Designing a nanobody against an Enterobacteriaceae HTH domain-containing protein

Our target is an HTH domain-containing protein from Enterobacteriaceae, and this is its sequence: MAPSSRSRSAERLVDIIIALHRDGNVTRSDLMQKFGITERTVYRDLQALSPIIEHDGKGQYQLLPAYQQNRCTHCPEVNGEAAQE
We start from this nanobody, numbered sequentially along the chain: QVQLVESGGGPVEAGGSLRLSCAASGRTRSIWSMAWFRQAPGKEREFLSVLNWFDDSTSIADSVKGRFTMSRDPAKITVYLQMNGLKPEDTAVYYCAASRRIAYDESEFRKNIDDWGQGTQVTVSS

In silico complex, binder last:
């Protein structure tokens, strides 16, 4: 019971989303090593996440542009509304 | 929004070969699997083959195994169907289709077909 709880599907999916957002592109082997999971488990995770991820055709995966935020479009910083895109 | 364009169809003699291409354009990086189907007059669309971008594996229908092979371009979202040993019963409109889900076989692919091409005619004469 205990070994599988650290890799429970829902918790792992959230952690993968966070990693994609934080790290940008990841590979199949990155996910296997980072989460201690098999390739079959990576397949199941990516299948669940496929609506929000994309690939480069070369084995790297990332969040779709719509779910990436590299810059604040509405930052209440001292610079005002300059970065509204 | 994805557009799929098949090409490479046409007339061919029995026993001959053709290579079909399907080029995807638009938001192609969310395409996780692509498949080939065909439809002969008066028949339903028949699954032929599927390829996915997770591990590049392919699955091919028993009816064409040994004669048809699916592959992809390493640089772009384009798939190919190599058809050898063509027979008159292979005469059909050939379609490619795409899914935003990983699929290993016909059953998985049919659950989430997102886009279809317009088709390319293959006519095999005796």
């Amino acid at each position: 019971m205990a070994p599988s709880s650290r890799s429970r599907s829902a918790e792992r999916l959230v952690d993968i989303i966070i990693a994609l957002h934080r790290d940008g592109n990841v590979t199949r082997s990155d996910l296997m090593q980072k989460f201690g999971i098999t390739e079959r488990t990576v397949y199941r995770d990516l299948q669940a996440l496929s609506p929000i991820i994309e690939h480069d055709g070369k084995g790297q995966y990332q969040l779709l542009p719509a779910y990436q935020q590299n810059r604040c479009t509405h930052c209440p910083e001292v610079n005002g509304e300059a970065a509204q895109e | 929004q994805v557009q799929l364009v098949e090409s490479g169809g046409g007339p061919v003699e029995a026993g001959g070969s053709l290579r079909l291409s399907c080029a995807a354009s638009g938001r192609t990086r969310s395409i996780w699997s692509m498949a080939w189907f065909r439809q002969a007059p008066g028949k339903e669309r028949e699954f032929l083959s599927v390829l996915n971008w997770f591990d590049d594996s392919t699955s091919i229908a028993d009816s064409v195994k040994g004669r048809f092979t699916m592959s992809r371009d390493p640089a772009k979202i384009t798939v190919y169907l190599q058809m050898n040993g063509l027979k008159p019963e292979d005469t059909a409109v050939y379609y490619c289709a795409a899914s935003r889900r990983i699929a290993y076989d016909e059953s998985e692919f049919r659950k989430n077909i997102d886009d279809w091409g317009q088709g390319t005619q293959v006519t095999v004469s005796s």
Everything said here about structure or binding is computed, and none of it has been measured.

The first design makes two swaps, Arg29Tyr in CDR1 and Arg101Lys in CDR3. On the starting nanobody, Arg29 lies against the target's Glu54, His55 and Asp56, and its backbone hydrogen-bonds with the backbone of His55. The side chain of Arg101 hydrogen-bonds to Ser50 and to the backbone of Gln47, in a helical part of the target. With both swaps in place, the design ranks far worse, so the start remains the best design so far. The model offers no reliable contacts for either new residue. Tyr29 lacks the positive charge that suits Glu54 and Asp56, which may matter, but the two swaps can't be separated.

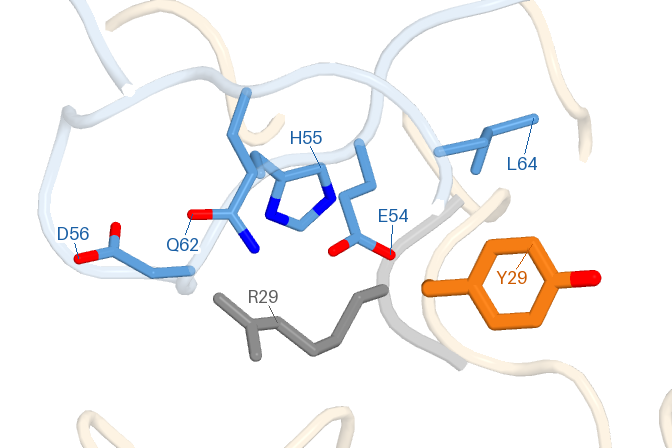
Close-up of Arg29Tyr, old side chain gray and new one orange, with the target's Glu54, His55 and Asp56 among the residues in blue. The close-ups each come from a single predicted structure, whose polar contacts are dashed; some don't hold up in repeat predictions, and the text doesn't count them.

Next come Trp32Met in CDR1 and Phe54Asp in CDR2. Trp32 covers the target's Ser50, Ile53, His55 and Tyr61, and its side chain hydrogen-bonds to the backbone of Ile53. Phe54 sits against a helical patch of Arg28, Glu39, Val42, Tyr43 and Leu46, while its backbone hydrogen-bonds to Arg28. This pair is predicted to bind far worse, and we keep the starting nanobody. The new contacts can't be read with confidence. One plausible reason is that Asp54 puts a charge where a greasy ring had met Val42 and Leu46, though Met32 may share the blame.

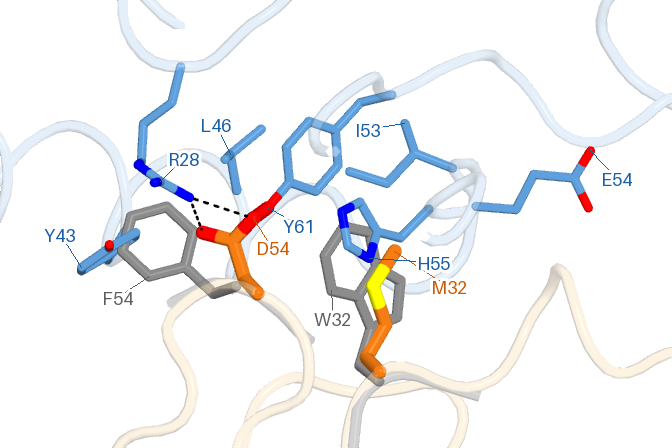
Close-up of Phe54Asp and Trp32Met, with target residues including Arg28, Tyr43, Leu46, Ile53 and His55.

Now a single swap, Thr28Ser in CDR1. Thr28 has no steady contact with the target. The model sees essentially no change in predicted binding, and the swap is not carried forward. Ser28 makes no steady contact either, which fits a small polar residue replacing another away from the interface.

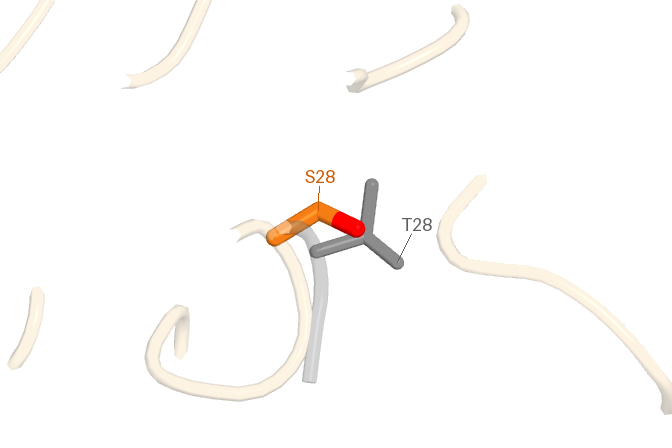
Close-up of Thr28Ser, with no target residue near enough to be drawn.

The next design returns to CDR1 with Arg29Val and Trp32Lys. Again, Arg29 starts out beside Glu54, His55 and Asp56, and Trp32 spreads over Ser50, Ile53, His55 and Tyr61. By the model, this design is far less likely to bind, and the start still leads. Neither replacement has a dependable modelled position. Together the swaps remove a positive charge near two acidic residues and a large aromatic ring near Ile53, and either loss could contribute.

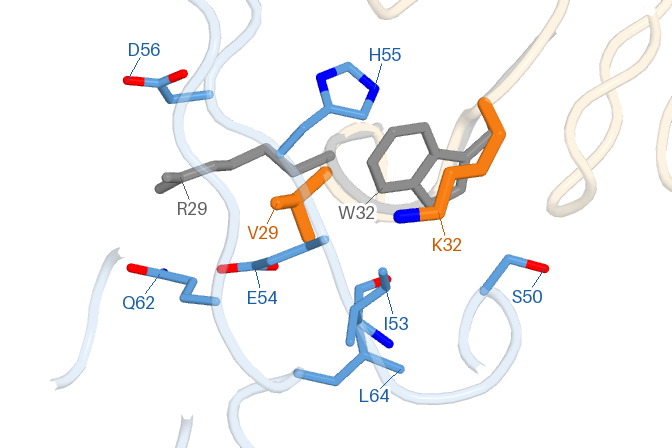
Close-up of Trp32Lys and Arg29Val, laid onto the earlier design's pose, with target residues including Ser50, Ile53, Glu54, His55 and Asp56.

Here the swaps are Ile31Leu in CDR1 and Ile102Val in CDR3. Ile31 touches the target through its backbone, with a hydrogen bond to His55. Ile102 nestles against Tyr43, Leu46 and Gln47, and its backbone hydrogen-bonds to Gln47. The pair ranks worse, so neither swap is kept. The model can't place the new contacts firmly. Val102 is smaller and may cover less of the target's surface, but Leu31 changes at the same time.

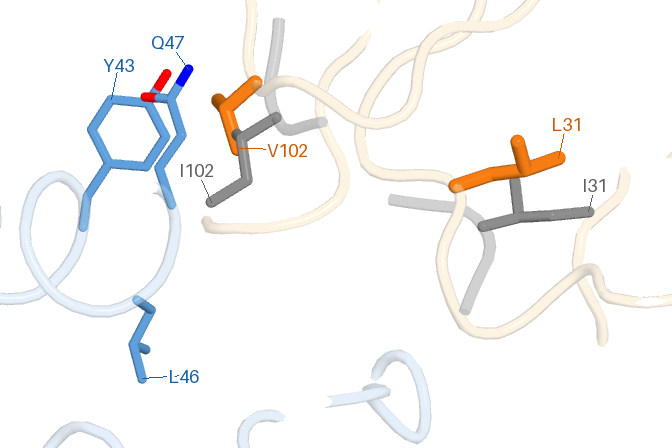
Close-up of Ile102Val and Ile31Leu, with the target's Tyr43, Leu46 and Gln47.

We turn to Arg101 by itself, with Arg101Pro. The arginine rests on Gln47 and hydrogen-bonds to that residue's backbone and to Ser50. The swap is predicted to destabilize the complex, and the starting nanobody stays in front. No trustworthy contact emerges for Pro101. Proline restricts the backbone, which may disturb this part of CDR3.

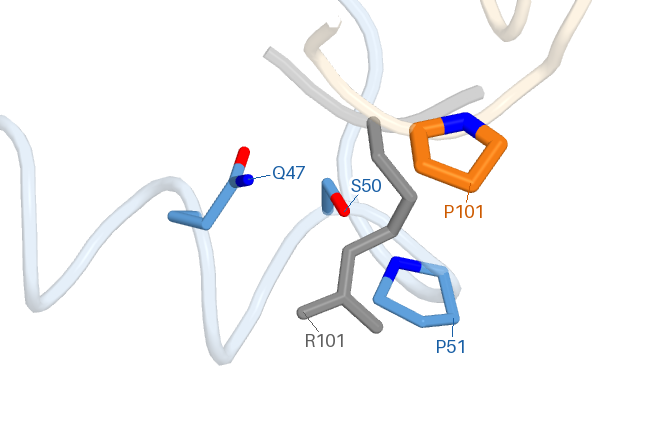
Close-up of Arg101Pro, with the target's Gln47, Ser50 and Pro51.

At the same position, the next design tries Arg101Tyr, giving up the same arginine contacts with Gln47 and Ser50. This time predicted binding is about level with the best design so far, and we don't carry the swap forward. Tyr101 settles against the target's Pro51 instead. That new aromatic contact may offset the lost hydrogen bonds, so arginine doesn't look essential here.

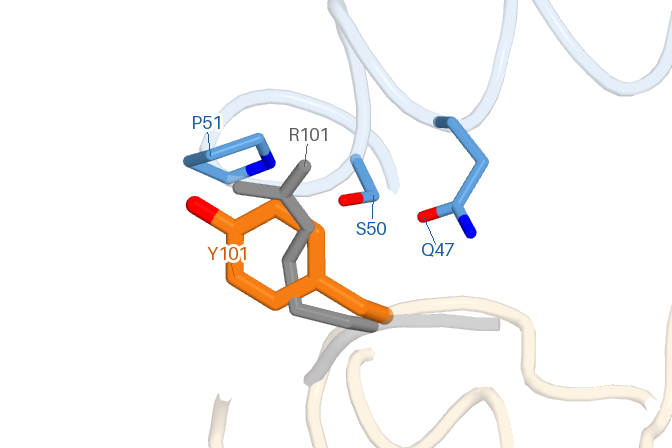
Close-up of Arg101Tyr, with the target's Gln47, Ser50 and Pro51.

The following design combines Ile31Thr in CDR1 with Tyr104Arg in CDR3. Ile31 holds its backbone hydrogen bond to His55, and Tyr104 lies against the target's Tyr43. Together they rank better, and both swaps are carried forward in a new best design so far. Thr31 keeps the backbone bond. Arg104 still touches Tyr43 and adds a salt bridge with Glu39, a sensible pairing of opposite charges. Elsewhere, the backbone of Phe54 gains a hydrogen bond to Tyr61, while the binder's Asp55 comes near Glu39, which carries the same charge. The new salt bridge may help, but the pair was not split.

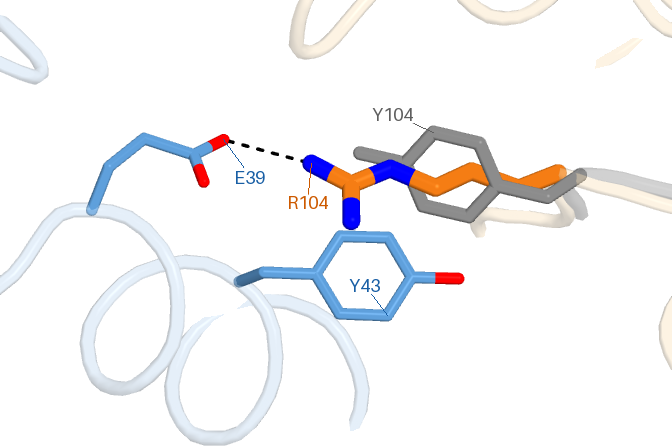
Close-up of Tyr104Arg, with the target's Glu39 and Tyr43.

On that new background come Asp55Met in CDR2 and Ile102Val in CDR3. Asp55 sits close to the like-charged Glu39, and Ile102 still contacts Tyr43, Leu46 and Gln47. The model puts this design far behind, and both swaps are dropped. Their contacts are not confidently resolved. Removing a like charge might sound helpful, but the combined result shows no benefit, and the contacts don't tell us which swap does the harm.

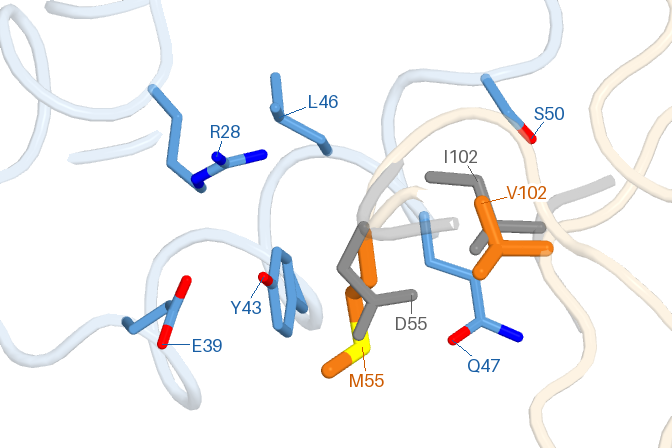
Close-up of Ile102Val and Asp55Met, with target residues including Arg28, Glu39, Tyr43, Leu46 and Gln47.

Ile102Gln then tests that CDR3 position alone. The isoleucine being replaced meets Tyr43, Leu46 and Gln47 and has a backbone hydrogen bond to Gln47. The swap is predicted to bind far worse, so Ile102 stays. Gln102 has no clear modelled contacts. A polar side chain is probably a poor match for the nonpolar surface around Leu46.

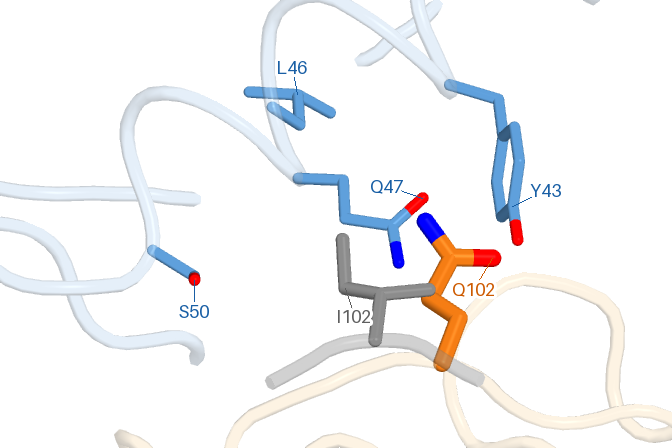
Close-up of Ile102Gln, with the target's Tyr43, Leu46, Gln47 and Ser50.

Two CDR3 swaps follow, Arg104Trp and Glu108Asp. Arg104 pairs with Glu39 and lies on Tyr43; Glu108 also touches Tyr43 and hydrogen-bonds to it. This design ranks worse and leaves the best design so far unchanged. The model can't settle where either new side chain goes. Trp104 cannot supply the positive charge facing Glu39, one possible reason, though Asp108 is shorter and may matter too.

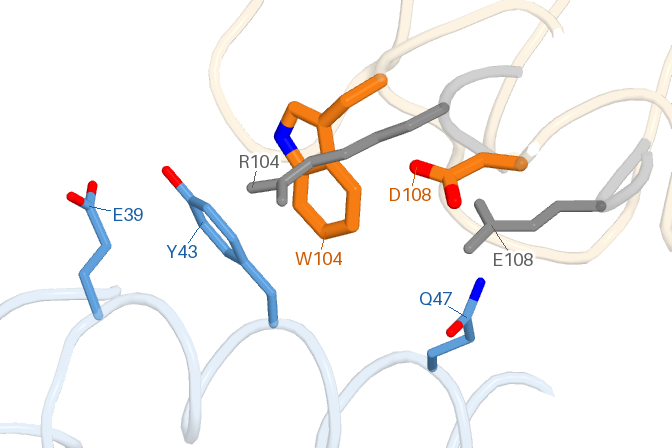
Close-up of Arg104Trp and Glu108Asp, with the target's Glu39, Tyr43 and Gln47.

Still in CDR3, we swap Arg100Thr. Arg100 reaches the target through a backbone hydrogen bond to Ser50. By the model, the new design is less likely to bind, and Arg100 is retained. Yet Thr100 preserves that same backbone bond, so the listed contacts don't explain the drop.

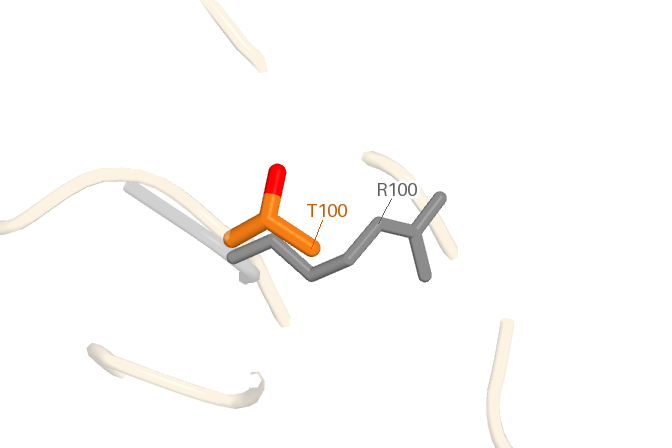
Close-up of Arg100Thr, with no target residue near enough to be drawn.

Ile102Phe brings us back to the contact with Tyr43, Leu46 and Gln47, where isoleucine also holds a backbone hydrogen bond to Gln47. This swap is predicted to stabilize the complex, and it joins the best design so far. Phe102 keeps all those contacts and adds Tyr61. Around it, Arg29 gains contact with His55, Trp53 with Gly57 and Trp32 with Leu46; Trp32 loses its hydrogen bond to Ile53 and its contact with Glu54, and Phe54 loses its bond to Tyr61. The larger aromatic side chain likely covers more nonpolar surface, enough to outweigh those losses.

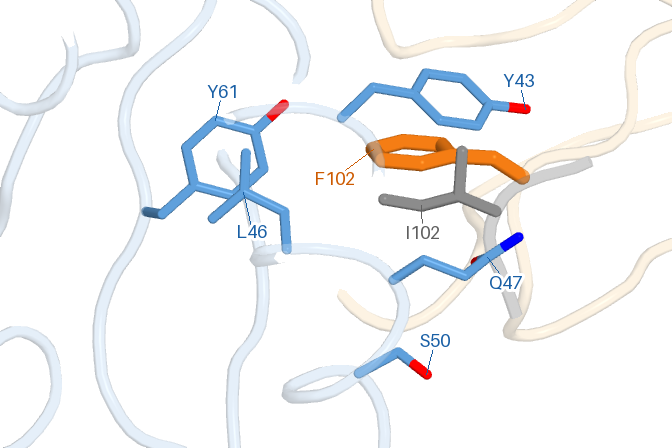
Close-up of Ile102Phe, with target residues including Tyr43, Leu46, Gln47 and Tyr61.

With Phe102 in place, the next swap is Trp32Phe in CDR1. Trp32 now contacts Leu46, Ser50, Ile53, His55 and Tyr61. The smaller ring ranks better and is carried forward. Phe32 keeps Ser50, Ile53 and His55, gains Glu54, and gives up Leu46 and Tyr61. That exchange doesn't clearly explain the gain; perhaps a smaller aromatic simply fits better here.

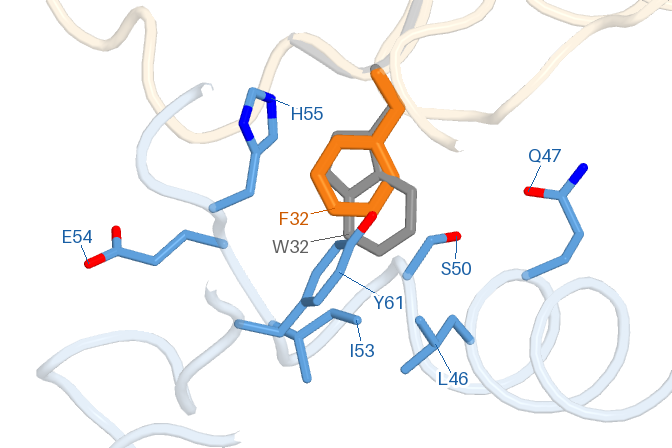
Close-up of Trp32Phe, with target residues including Leu46, Ser50, Ile53, Glu54 and His55.

Phe54Ile follows, in CDR2. Phe54 spans Arg28, Glu39, Val42, Tyr43 and Leu46, with its backbone bonded to Arg28. The design is predicted to bind far worse, and phenylalanine stays. Ile54 retains the backbone bond and touches Arg28, Tyr43 and Leu46, but loses Glu39 and Val42, even as Phe32 gains Tyr61. A smaller side chain without an aromatic ring probably fills this patch less well.

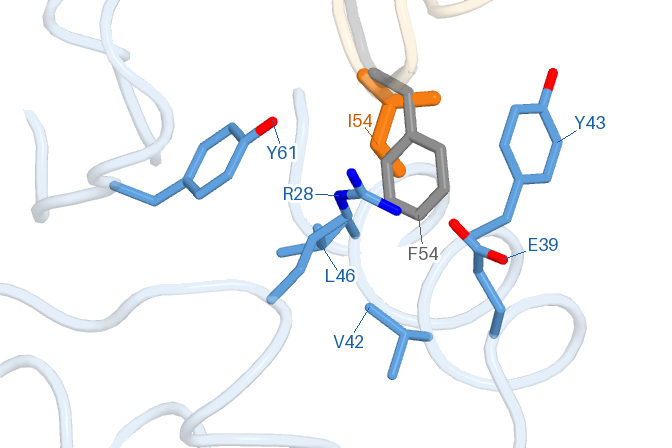
Close-up of Phe54Ile, with target residues including Arg28, Glu39, Val42, Tyr43 and Leu46.

Thr31Asn revisits CDR1, where Thr31 contributes a backbone hydrogen bond to His55. Predicted binding is practically unchanged, so threonine remains. Asn31 makes the same backbone bond, which fits a position where the side chain itself has little contact.

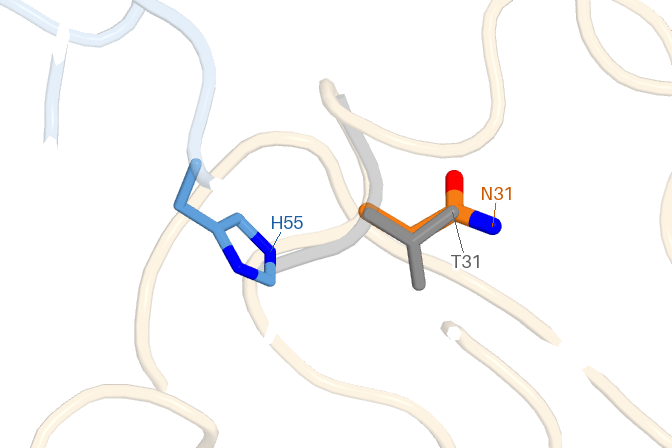
Close-up of Thr31Asn, with the target's His55.

Then we have Arg29His in CDR1 with Asn52Trp in CDR2. Arg29 now forms a salt bridge with Glu54, besides touching His55 and Asp56 and sharing a backbone bond with His55. Asn52 hydrogen-bonds to Tyr43. The pair ranks far worse and is not kept. No firm contacts appear for His29 or Trp52. Histidine usually carries less positive charge than arginine, which may weaken the pairing with Glu54, but bulky Trp52 could be just as important.

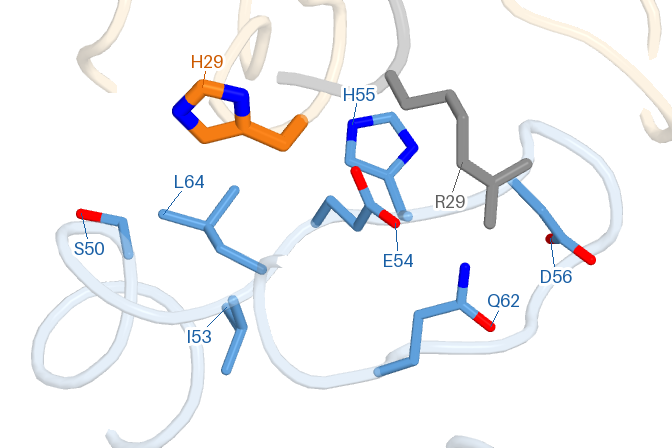
Close-up of Arg29His, with target residues including Ile53, Glu54, His55 and Asp56.

That was the last swap. The best design overall carries Ile31Thr, Trp32Phe, Ile102Phe and Tyr104Arg, and the model ranks it far better than the start: QVQLVESGGGPVEAGGSLRLSCAASGRTRSTFSMAWFRQAPGKEREFLSVLNWFDDSTSIADSVKGRFTMSRDPAKITVYLQMNGLKPEDTAVYYCAASRRFARDESEFRKNIDDWGQGTQVTVSS

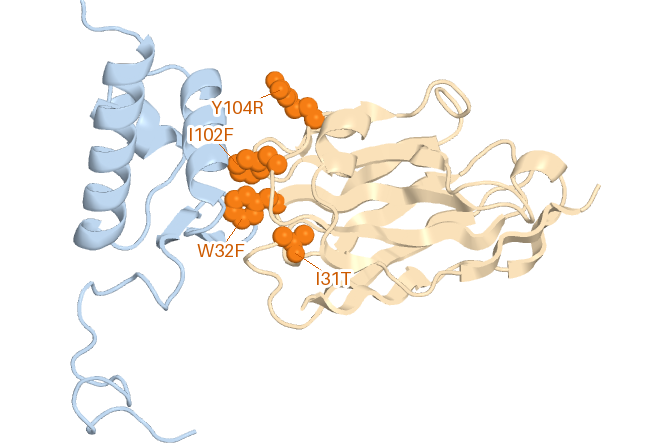
The whole final complex, target pale blue and binder pale orange, with the side chains that differ from the start as orange spheres.

So what does this target want from a binder? The predictions favor an aromatic core. At position 54, phenylalanine suits the helical patch around Val42, Tyr43 and Leu46; isoleucine alone costs a lot, and aspartate fares badly in a pair. At 102, phenylalanine ranks above isoleucine, while glutamine is strongly disfavored. Valine there appears only in losing pairs, so its own cost is uncertain. At 32, phenylalanine ranks above tryptophan, and methionine and lysine appear only in pairs that do poorly.

Around that core, charge seems to matter. Arginine at 29 suits acidic Glu54 and Asp56, and every design replacing it ranks far worse, though always alongside another swap. Arginine at 104 is a reasonable choice near Glu39, with less certainty: it arrived with Thr31, and in the final model it keeps its contact with Tyr43 but not the salt bridge. Keep Arg100 as well, even though its contacts don't say why.

Some positions leave room. Threonine and asparagine look equivalent at 31, serine is tolerated at 28, and tyrosine can stand in for arginine at 101, where proline is best avoided. The predictions favor spending effort on the aromatic core first, then on the charges around it.